# Mutations in a minibinder against a Deinococcus STAS-like domain-containing protein

The surface covered by the binder lay across loops and helices of its target, a STAS-like domain-containing protein from Deinococcus. The binder was a 63-residue minibinder, and each candidate was made by mutating the current lead and then compared with it. All structures and binding outcomes were computer predictions, not measurements.

Target sequence: MMMSKVYSKMDFFTLKIAEFLGTEICISQSDGEKVFKEIYSRFQRNERVNLSFANVKFLISAFLNPSLGMLYKYYTPEYLNENLKLSEIAPSQMAMVKEVLRNAKEYYNDQQKAMRDLEDAEESI

Starting binder sequence: NNPSSSSNLSPEEIVRIAEAITELIVEGNHAEARMNLDQVEDPEVKDEVIELVEQKAAERAAQ

A model of the two together, with the target as the first chain:
Amino acid sequence: MMMSKVYSKMDFFTLKIAEFLGTEICISQSDGEKVFKEIYSRFQRNERVNLSFANVKFLISAFLNPSLGMLYKYYTPEYLNENLKLSEIAPSQMAMVKEVLRNAKEYYNDQQKAMRDLEDAEESI
Amino acid sequence: NNPSSSSNLSPEEIVRIAEAITELIVEGNHAEARMNLDQVEDPEVKDEVIELVEQKAAERAAQ
């Protein structure tokens, strides 16, 4: 159904992490959860999000796992590639961001595969 | 002239960073803990974080 795809394809909503959280130090799980909830809420409204790392002084996996890694629990990599942009990540932070996303993608893919295998077994009954 | 850098962290912020990394070590996520330590660009700040993490990890291991 194409009607549900009436979306602002031309623009992404820019969510500036440091402004949104009121801090340039992104190190806590609870702050990560706040970012996740904002992105999730916008995705539920069929909005696209550009997550900006501008002015982030320090970035740690304890923040990234619950903010970005958790998105792979609810959305496919294809959906995220089309609807989530990450911008202004410092070169020194890029490797960590990519590794967290790669690990989360693999982790949740394994869970989804295990669940599908269980469902397939039930289907033969 | 801009003498301040984006890596100027308050002592309180350094403690919070060290606590976050220590939790990764306690959870057995040593590879992730090292990745986070490697992200600390300022060598003086990195040394402070490492010292705090070692102290906190030793305290947790003694329990």

The target's loops contributed Thr23, Glu24, Ile25, Ile27, Lys57, Phe58, Leu59 and Ile60 to this surface. Its helices contributed Ser61, Ser92, Gln93, Ala95, Met96 and Glu99.

## 1. Candidate E32K

For E32K, the model predicted impaired binding to the target. The mutation reversed a charge in the binder's second helix. Neither the starting design nor this candidate could be placed reliably on the target, so no contacts were available to explain the loss.

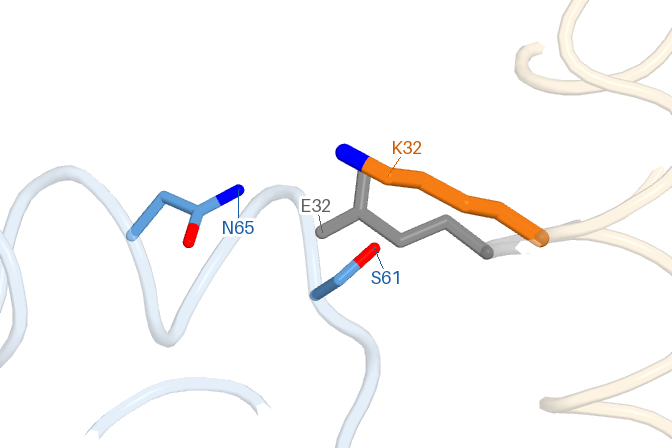
E32K with target Ser61 and Asn65, showing the old side chain in gray, the new one in orange and target residues in blue. Only one of the repeated predictions is pictured each time, with dashes for its possible hydrogen bonds; the discussion ignores those that don't recur across predictions.

## 2. Candidate I17W with E32F

I17W and E32F together produced looser predicted binding than the current lead. They put large aromatic side chains on the first and second helices, respectively, and the binder's placement remained uncertain. The loss could not be assigned to either mutation alone.

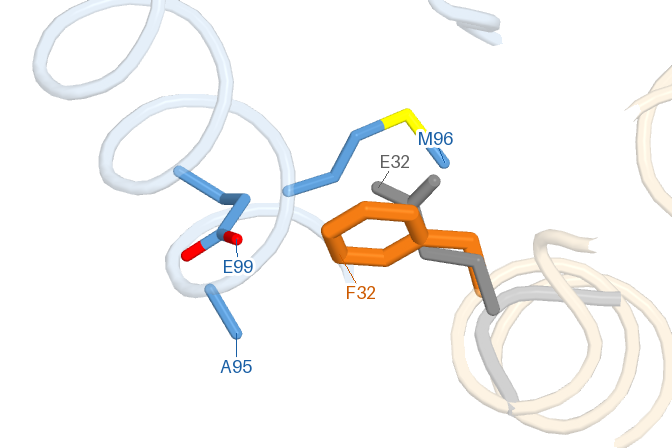
E32F with target Ala95, Met96 and Glu99, the earlier binder superimposed on the new pose.

## 3. Candidate E32D

The computed verdict on E32D was neutral. Aspartate kept the negative charge on a shorter side chain, and there was still no well-defined binding mode. The starting design remained the current lead.

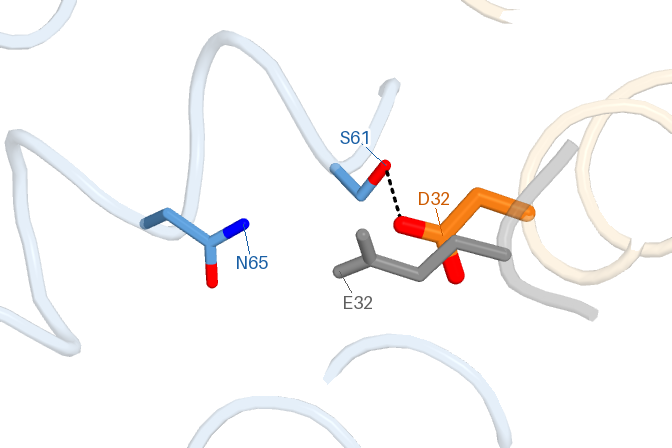
E32D shown with target Ser61 and Asn65.

## 4. Candidate E32L

Predicted affinity following E32L turned out far higher. The binder now adopted a defined pose, with Leu32 resting against target Ser61, Glu99 and Val100. An uncharged, aliphatic side chain plausibly suited the valine and the carbon stem of the glutamate, whereas a charged one would have been costly to bury there. E32L was carried forward as the current lead.

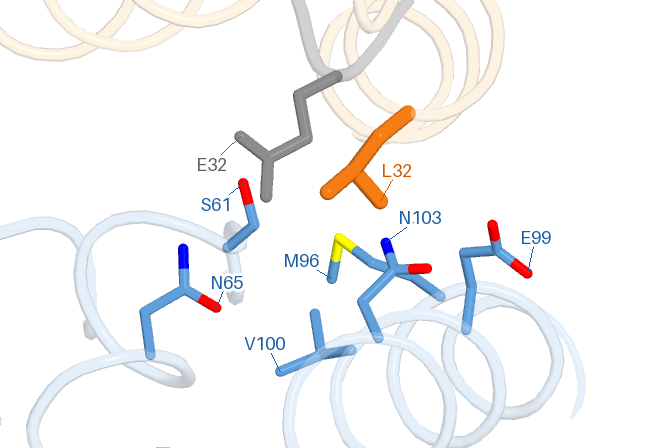
E32L with target Ser61, Asn65, Met96, Glu99, Val100 and Asn103.

## 5. Candidate L9V

L9V, compared with the current lead, was predicted to reduce affinity sharply. Binder Leu9, in the loop before the first helix, had lain against target Ile25 and Phe58, but valine reached only Phe58. The shorter side chain was probably unable to span these hydrophobic residues.

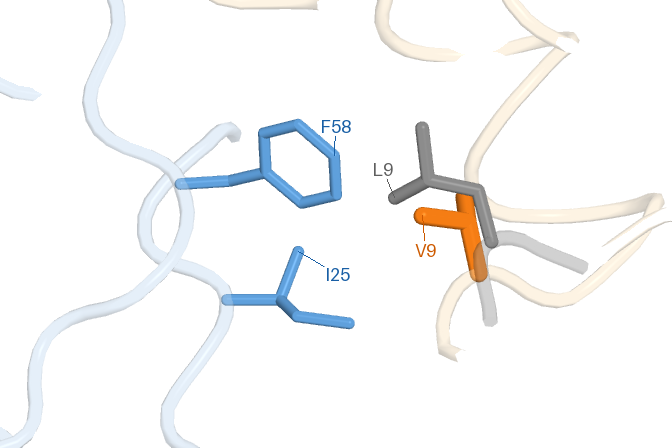
L9V with target Ile25 and Phe58.

## 6. Candidate E13L

Model output for E13L indicated severely impaired binding. Glu13, on the binder's first helix, had contacted target Ile25 and Ile27, and leucine retained only Ile27. Binder Leu9 also parted from target Ile25, and binder Ile17 from target Ile27. A new contact between binder Met35 and target Ala95 apparently did not compensate for this loosening along the target loop.

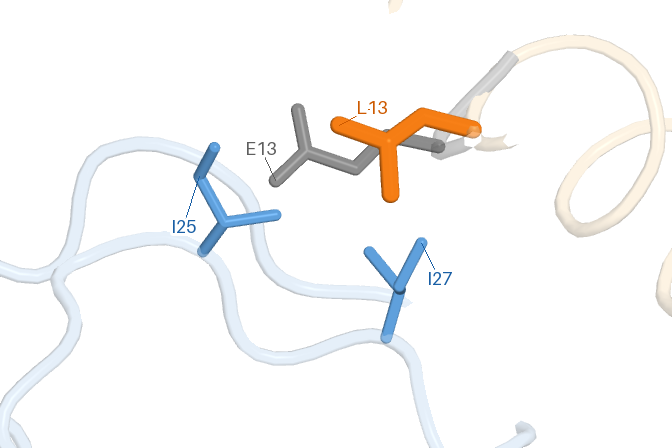
E13L with target Ile25 and Ile27.

## 7. Candidate E13D with I17F

E13D and I17F, both in the first helix, produced far looser modelled binding than the current lead. Binder Glu13 had met target Ile25 and Ile27, with binder Ile17 also against Ile27, but the mutant had no dependable pose. Shortening the acid, enlarging its hydrophobic neighbour, or both could have been responsible.

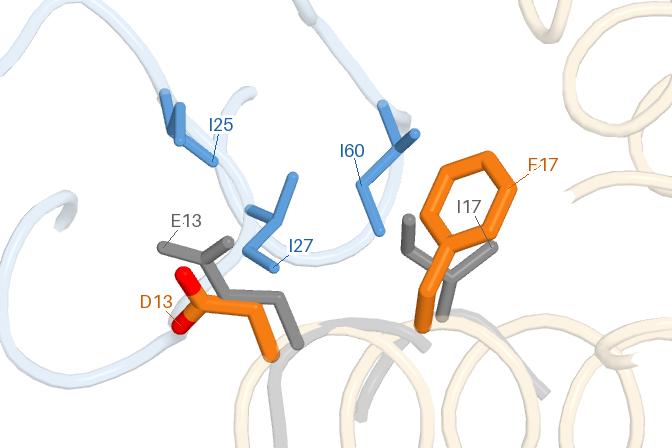
E13D and I17F with target Ile25, Ile27 and Ile60.

## 8. Candidate E13I

For E13I, the verdict was a large predicted loss. Isoleucine preserved the contacts that glutamate had made with target Ile25 and Ile27, although binder Leu9 no longer reached Ile25. That change may have contributed, but it offered only a partial explanation. Matching a hydrophobic patch with a hydrophobic side chain was not sufficient here.

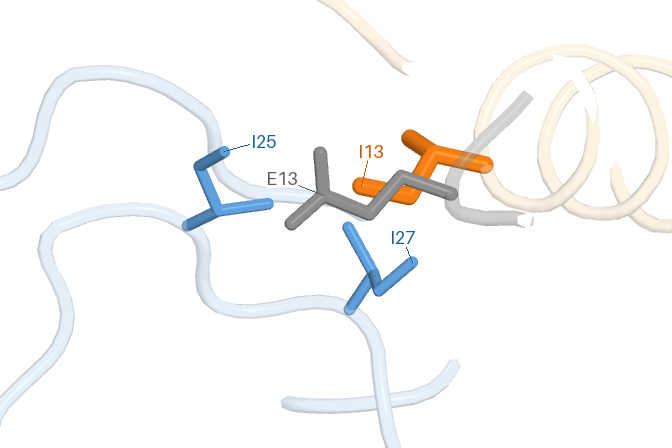
E13I shown with target Ile25 and Ile27.

## 9. Candidate L9F with N36F

Computed affinity following L9F and N36F turned out much lower. Binder Phe9 contacted target Ile25 and Phe58, as leucine had. On the second helix, binder Asn36 had leaned on target Ile60 and hydrogen-bonded to the backbone and side chain of target Ser61. Phe36 replaced these interactions with packing against target Leu59, Ile60, Ser61 and Met96.

The surrounding interface also changed. Binder Leu32 lost target Ser61, binder Met35 lost target Glu99, and binder Ala20 settled against target Ile60. Binder Gln39 switched its hydrogen bond from the backbone of target Ser92 to that of Leu59. Added bulk may have disturbed the fit, although the effects of the two rings were not separated.

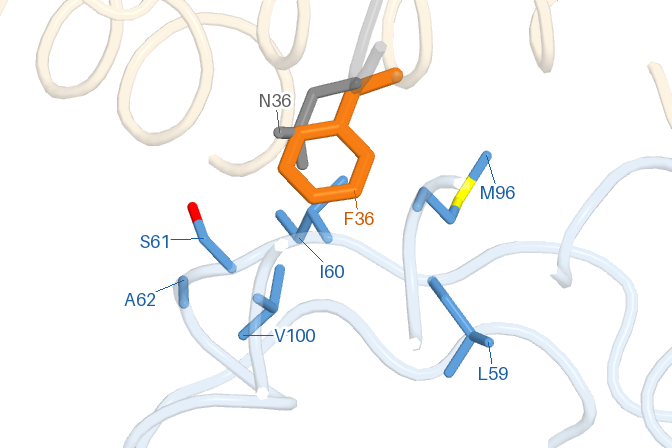
N36F with target Leu59, Ile60, Ser61, Ala62, Met96 and Val100.

## 10. Candidate E13P

E13P was predicted to reduce affinity greatly relative to the current lead. The contacts of binder Glu13 with target Ile25 and Ile27 gave way to an uncertain placement. Proline lacks the backbone hydrogen-bond donor that a helix uses and may have distorted the first helix, although helix-compatible leucine had also fared badly here.

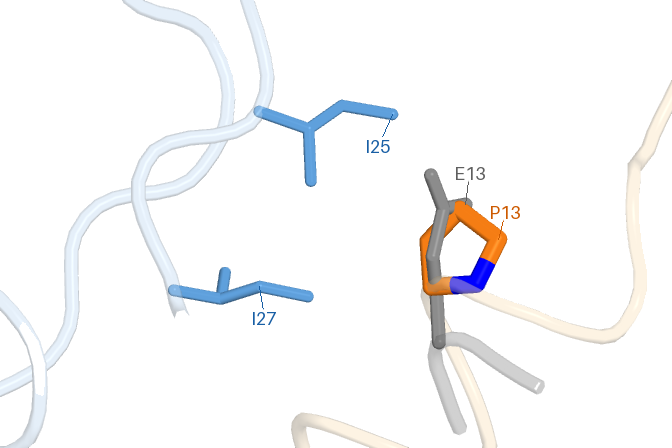
E13P with Ile25 and Ile27 of the target.

## 11. Candidate S6N

For S6N, the model predicted strongly impaired binding. Ser6, in the binder's N-terminal loop, had only grazed target Phe58, and asparagine made no persistent contact with the target. So small a change in contacts did not explain so large a loss.

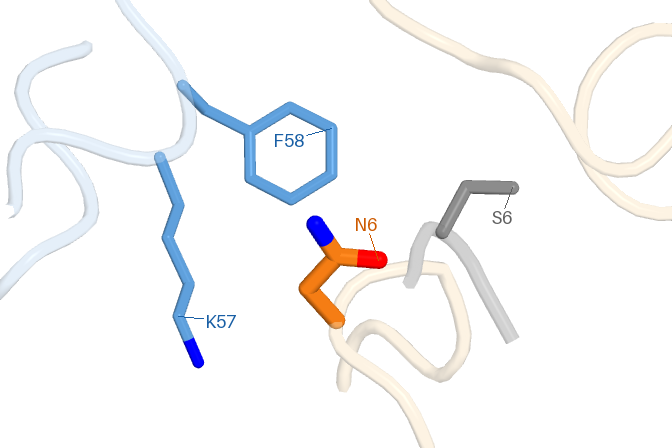
S6N with target Lys57 and Phe58, the earlier binder superimposed on the new pose.

## 12. Candidate L32I

L32I produced much looser predicted binding than the current lead. Binder Leu32 had fitted against target Ser61, Glu99 and Val100, but with its isomer the binder could no longer be positioned with confidence. Isoleucine branches closer to the backbone, which suggested that this site depended on the shape of leucine as well as its hydrophobicity.

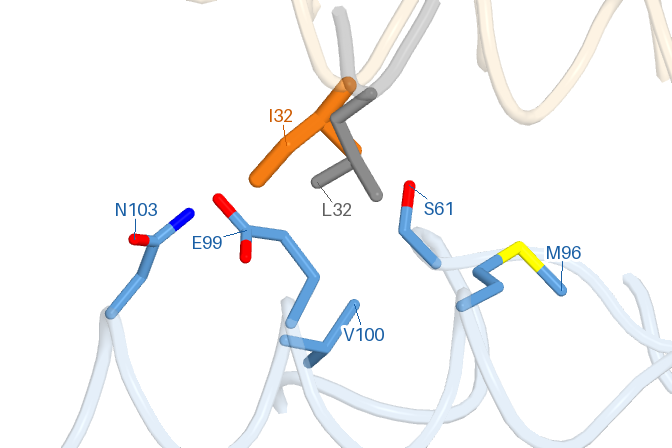
L32I with target Ser61, Met96, Glu99, Val100 and Asn103.

## 13. Candidate S6A

The predicted effect of S6A was neutral. Alanine brushed target Phe58 just as serine had, implying that the hydroxyl of this loop residue contributed little. The mutation was not carried forward.

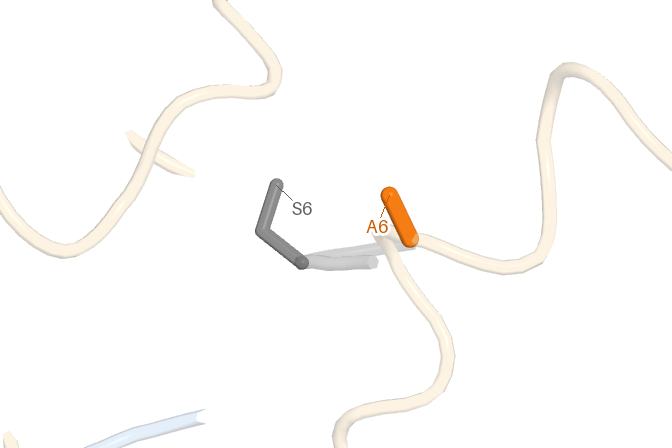
S6A with the earlier binder superimposed on the new pose and no target residue near enough to be drawn.

## 14. Candidate E13Y

Modelled affinity following E13Y turned out far lower. Tyrosine lay against target Ile25 and Ile27, as glutamate had, so the contacts did not account for the result. Aliphatic and aromatic replacements alike had now fallen well short of binder Glu13.

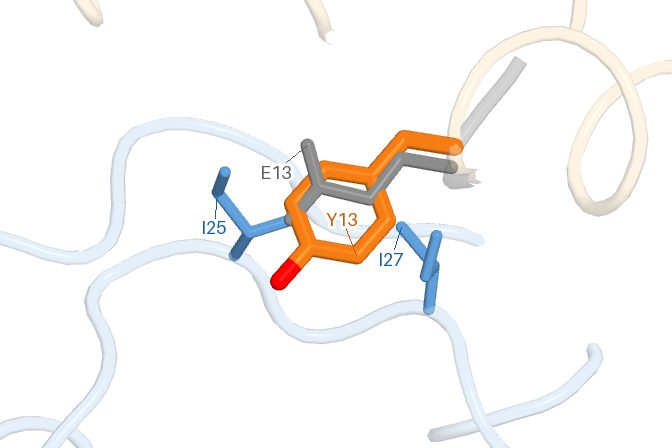
E13Y with target Ile25 and Ile27.

## 15. Candidate A20L

A20L, compared with the current lead, was predicted to reduce affinity substantially. Ala20, on the binder's first helix, had made glancing contact with target Ile60 and Ala62. Leucine pressed against Ala62 alone, while binder Gln39 gained contact with target Ile60. The larger side chain may have crowded a point where the helix passed close to the target.

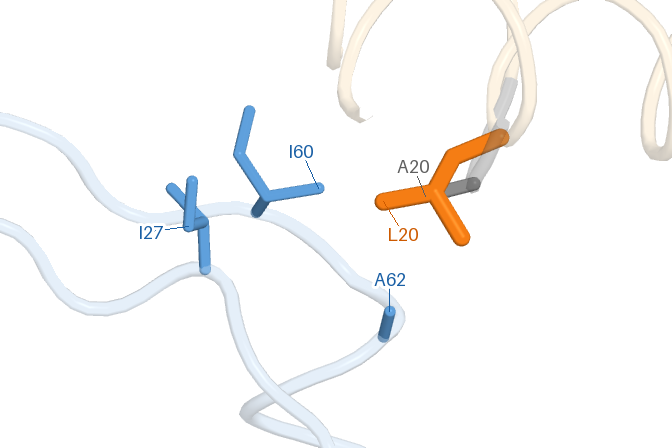
A20L with target Ile27, Ile60 and Ala62.

## 16. Candidate L9M

Model output for L9M indicated greatly impaired binding. Like valine, methionine kept the contact with target Phe58 and lost the one with Ile25. Because methionine is no shorter than leucine, reach alone could not explain the preference, and the branched shape of leucine probably mattered.

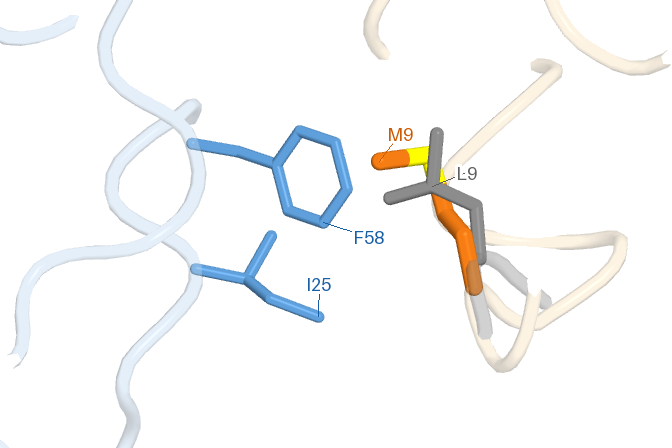
L9M shown with target Ile25 and Phe58.

## 17. Candidate N8D with N36A

N8D and N36A together produced tighter predicted binding than the current lead. In the binder's N-terminal loop, Asn8 had made no lasting target contact, whereas Asp8 hydrogen-bonded through its own backbone to target Lys57. On the second helix, Ala36 gave up the hydrogen bonds of asparagine to target Ser61, kept contact with Ile60 and added Phe58.

The pose shifted as well. Binder Leu9 moved from target Ile25 and Phe58 to Lys57, and binder Glu13 left target Ile27. Binder Ala20 and Ile21 came to rest on target Ile27 and Phe58, respectively. The small alanine may have let the helices reseat on the hydrophobic loops, and the acidic aspartate may have suited the nearby lysine, but neither mutation was tested alone. Both were carried forward.

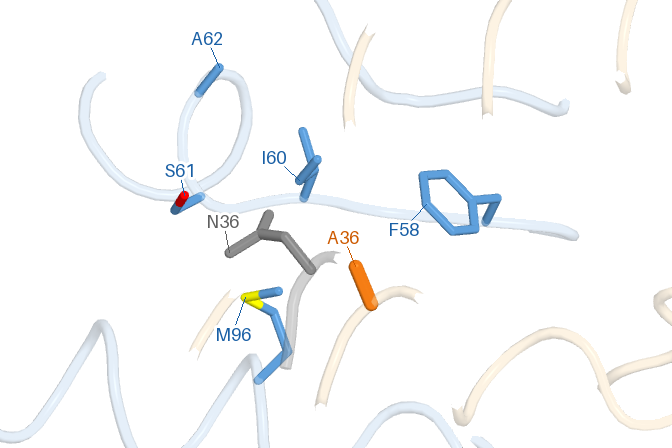
N36A with target Phe58, Ile60, Ser61, Ala62 and Met96.

## The final design and the target's preferences

The best design overall carried N8D, E32L and N36A. It had a confidently modelled interface and was predicted to bind far better than the starting design.

Final binder sequence: NNPSSSSDLSPEEIVRIAEAITELIVEGNHALARMALDQVEDPEVKDEVIELVEQKAAERAAQ

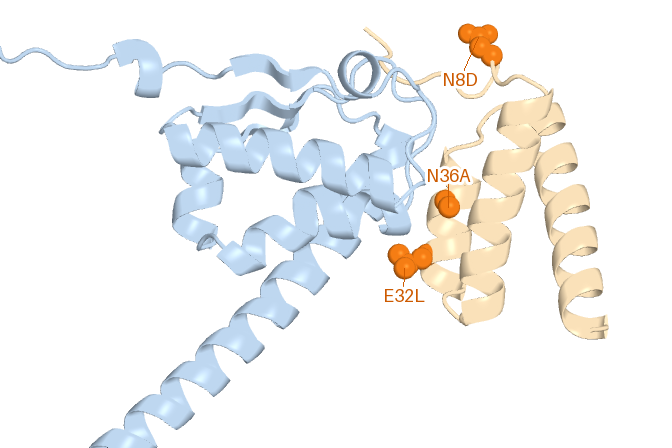
The whole final complex, with the target in pale blue, the binder in pale orange and the side chains changed by N8D, E32L and N36A as orange spheres.

The predictions favored a binder that covered the target's hydrophobic loops and the adjoining helical surface. From the binder's first helix, Arg16 and Ala20 met target Ile27, while Ile17, Ile21 and Leu24 together covered target Ile25, Phe58 and Ile60. From the second helix, Leu32 and Met35 lay against target Met96 and Glu99, and Ala36 against target Phe58 and Ile60.

Polar contacts accompanied this packing. Binder Gln39 hydrogen-bonded to the backbone of target Leu59, and binder Glu41 touched target Ser92. Target Lys57 engaged the backbone of binder Asp8 and formed a salt bridge with binder Glu13, which also contacted target Ile25 and sat near the like-charged target Glu24. This salt bridge belonged to the final pose and did not necessarily explain the earlier losses at position 13.

Among the binder positions tested, the predictions favored leucine specifically at 32 and 9, glutamate at 13, alanine at 20, a small residue at 6, and aspartate at 8 paired with alanine at 36. They disfavored charge or isoleucine at 32, hydrophobic replacements or proline at 13, valine or methionine at 9, leucine at 20 and asparagine at 6. Every candidate that introduced an aromatic ring also lost predicted affinity, although most carried two mutations. On this surface, the predictions favored closely fitting aliphatic side chains with acidic residues near target Lys57, and argued against adding hydrophobic bulk for its own sake.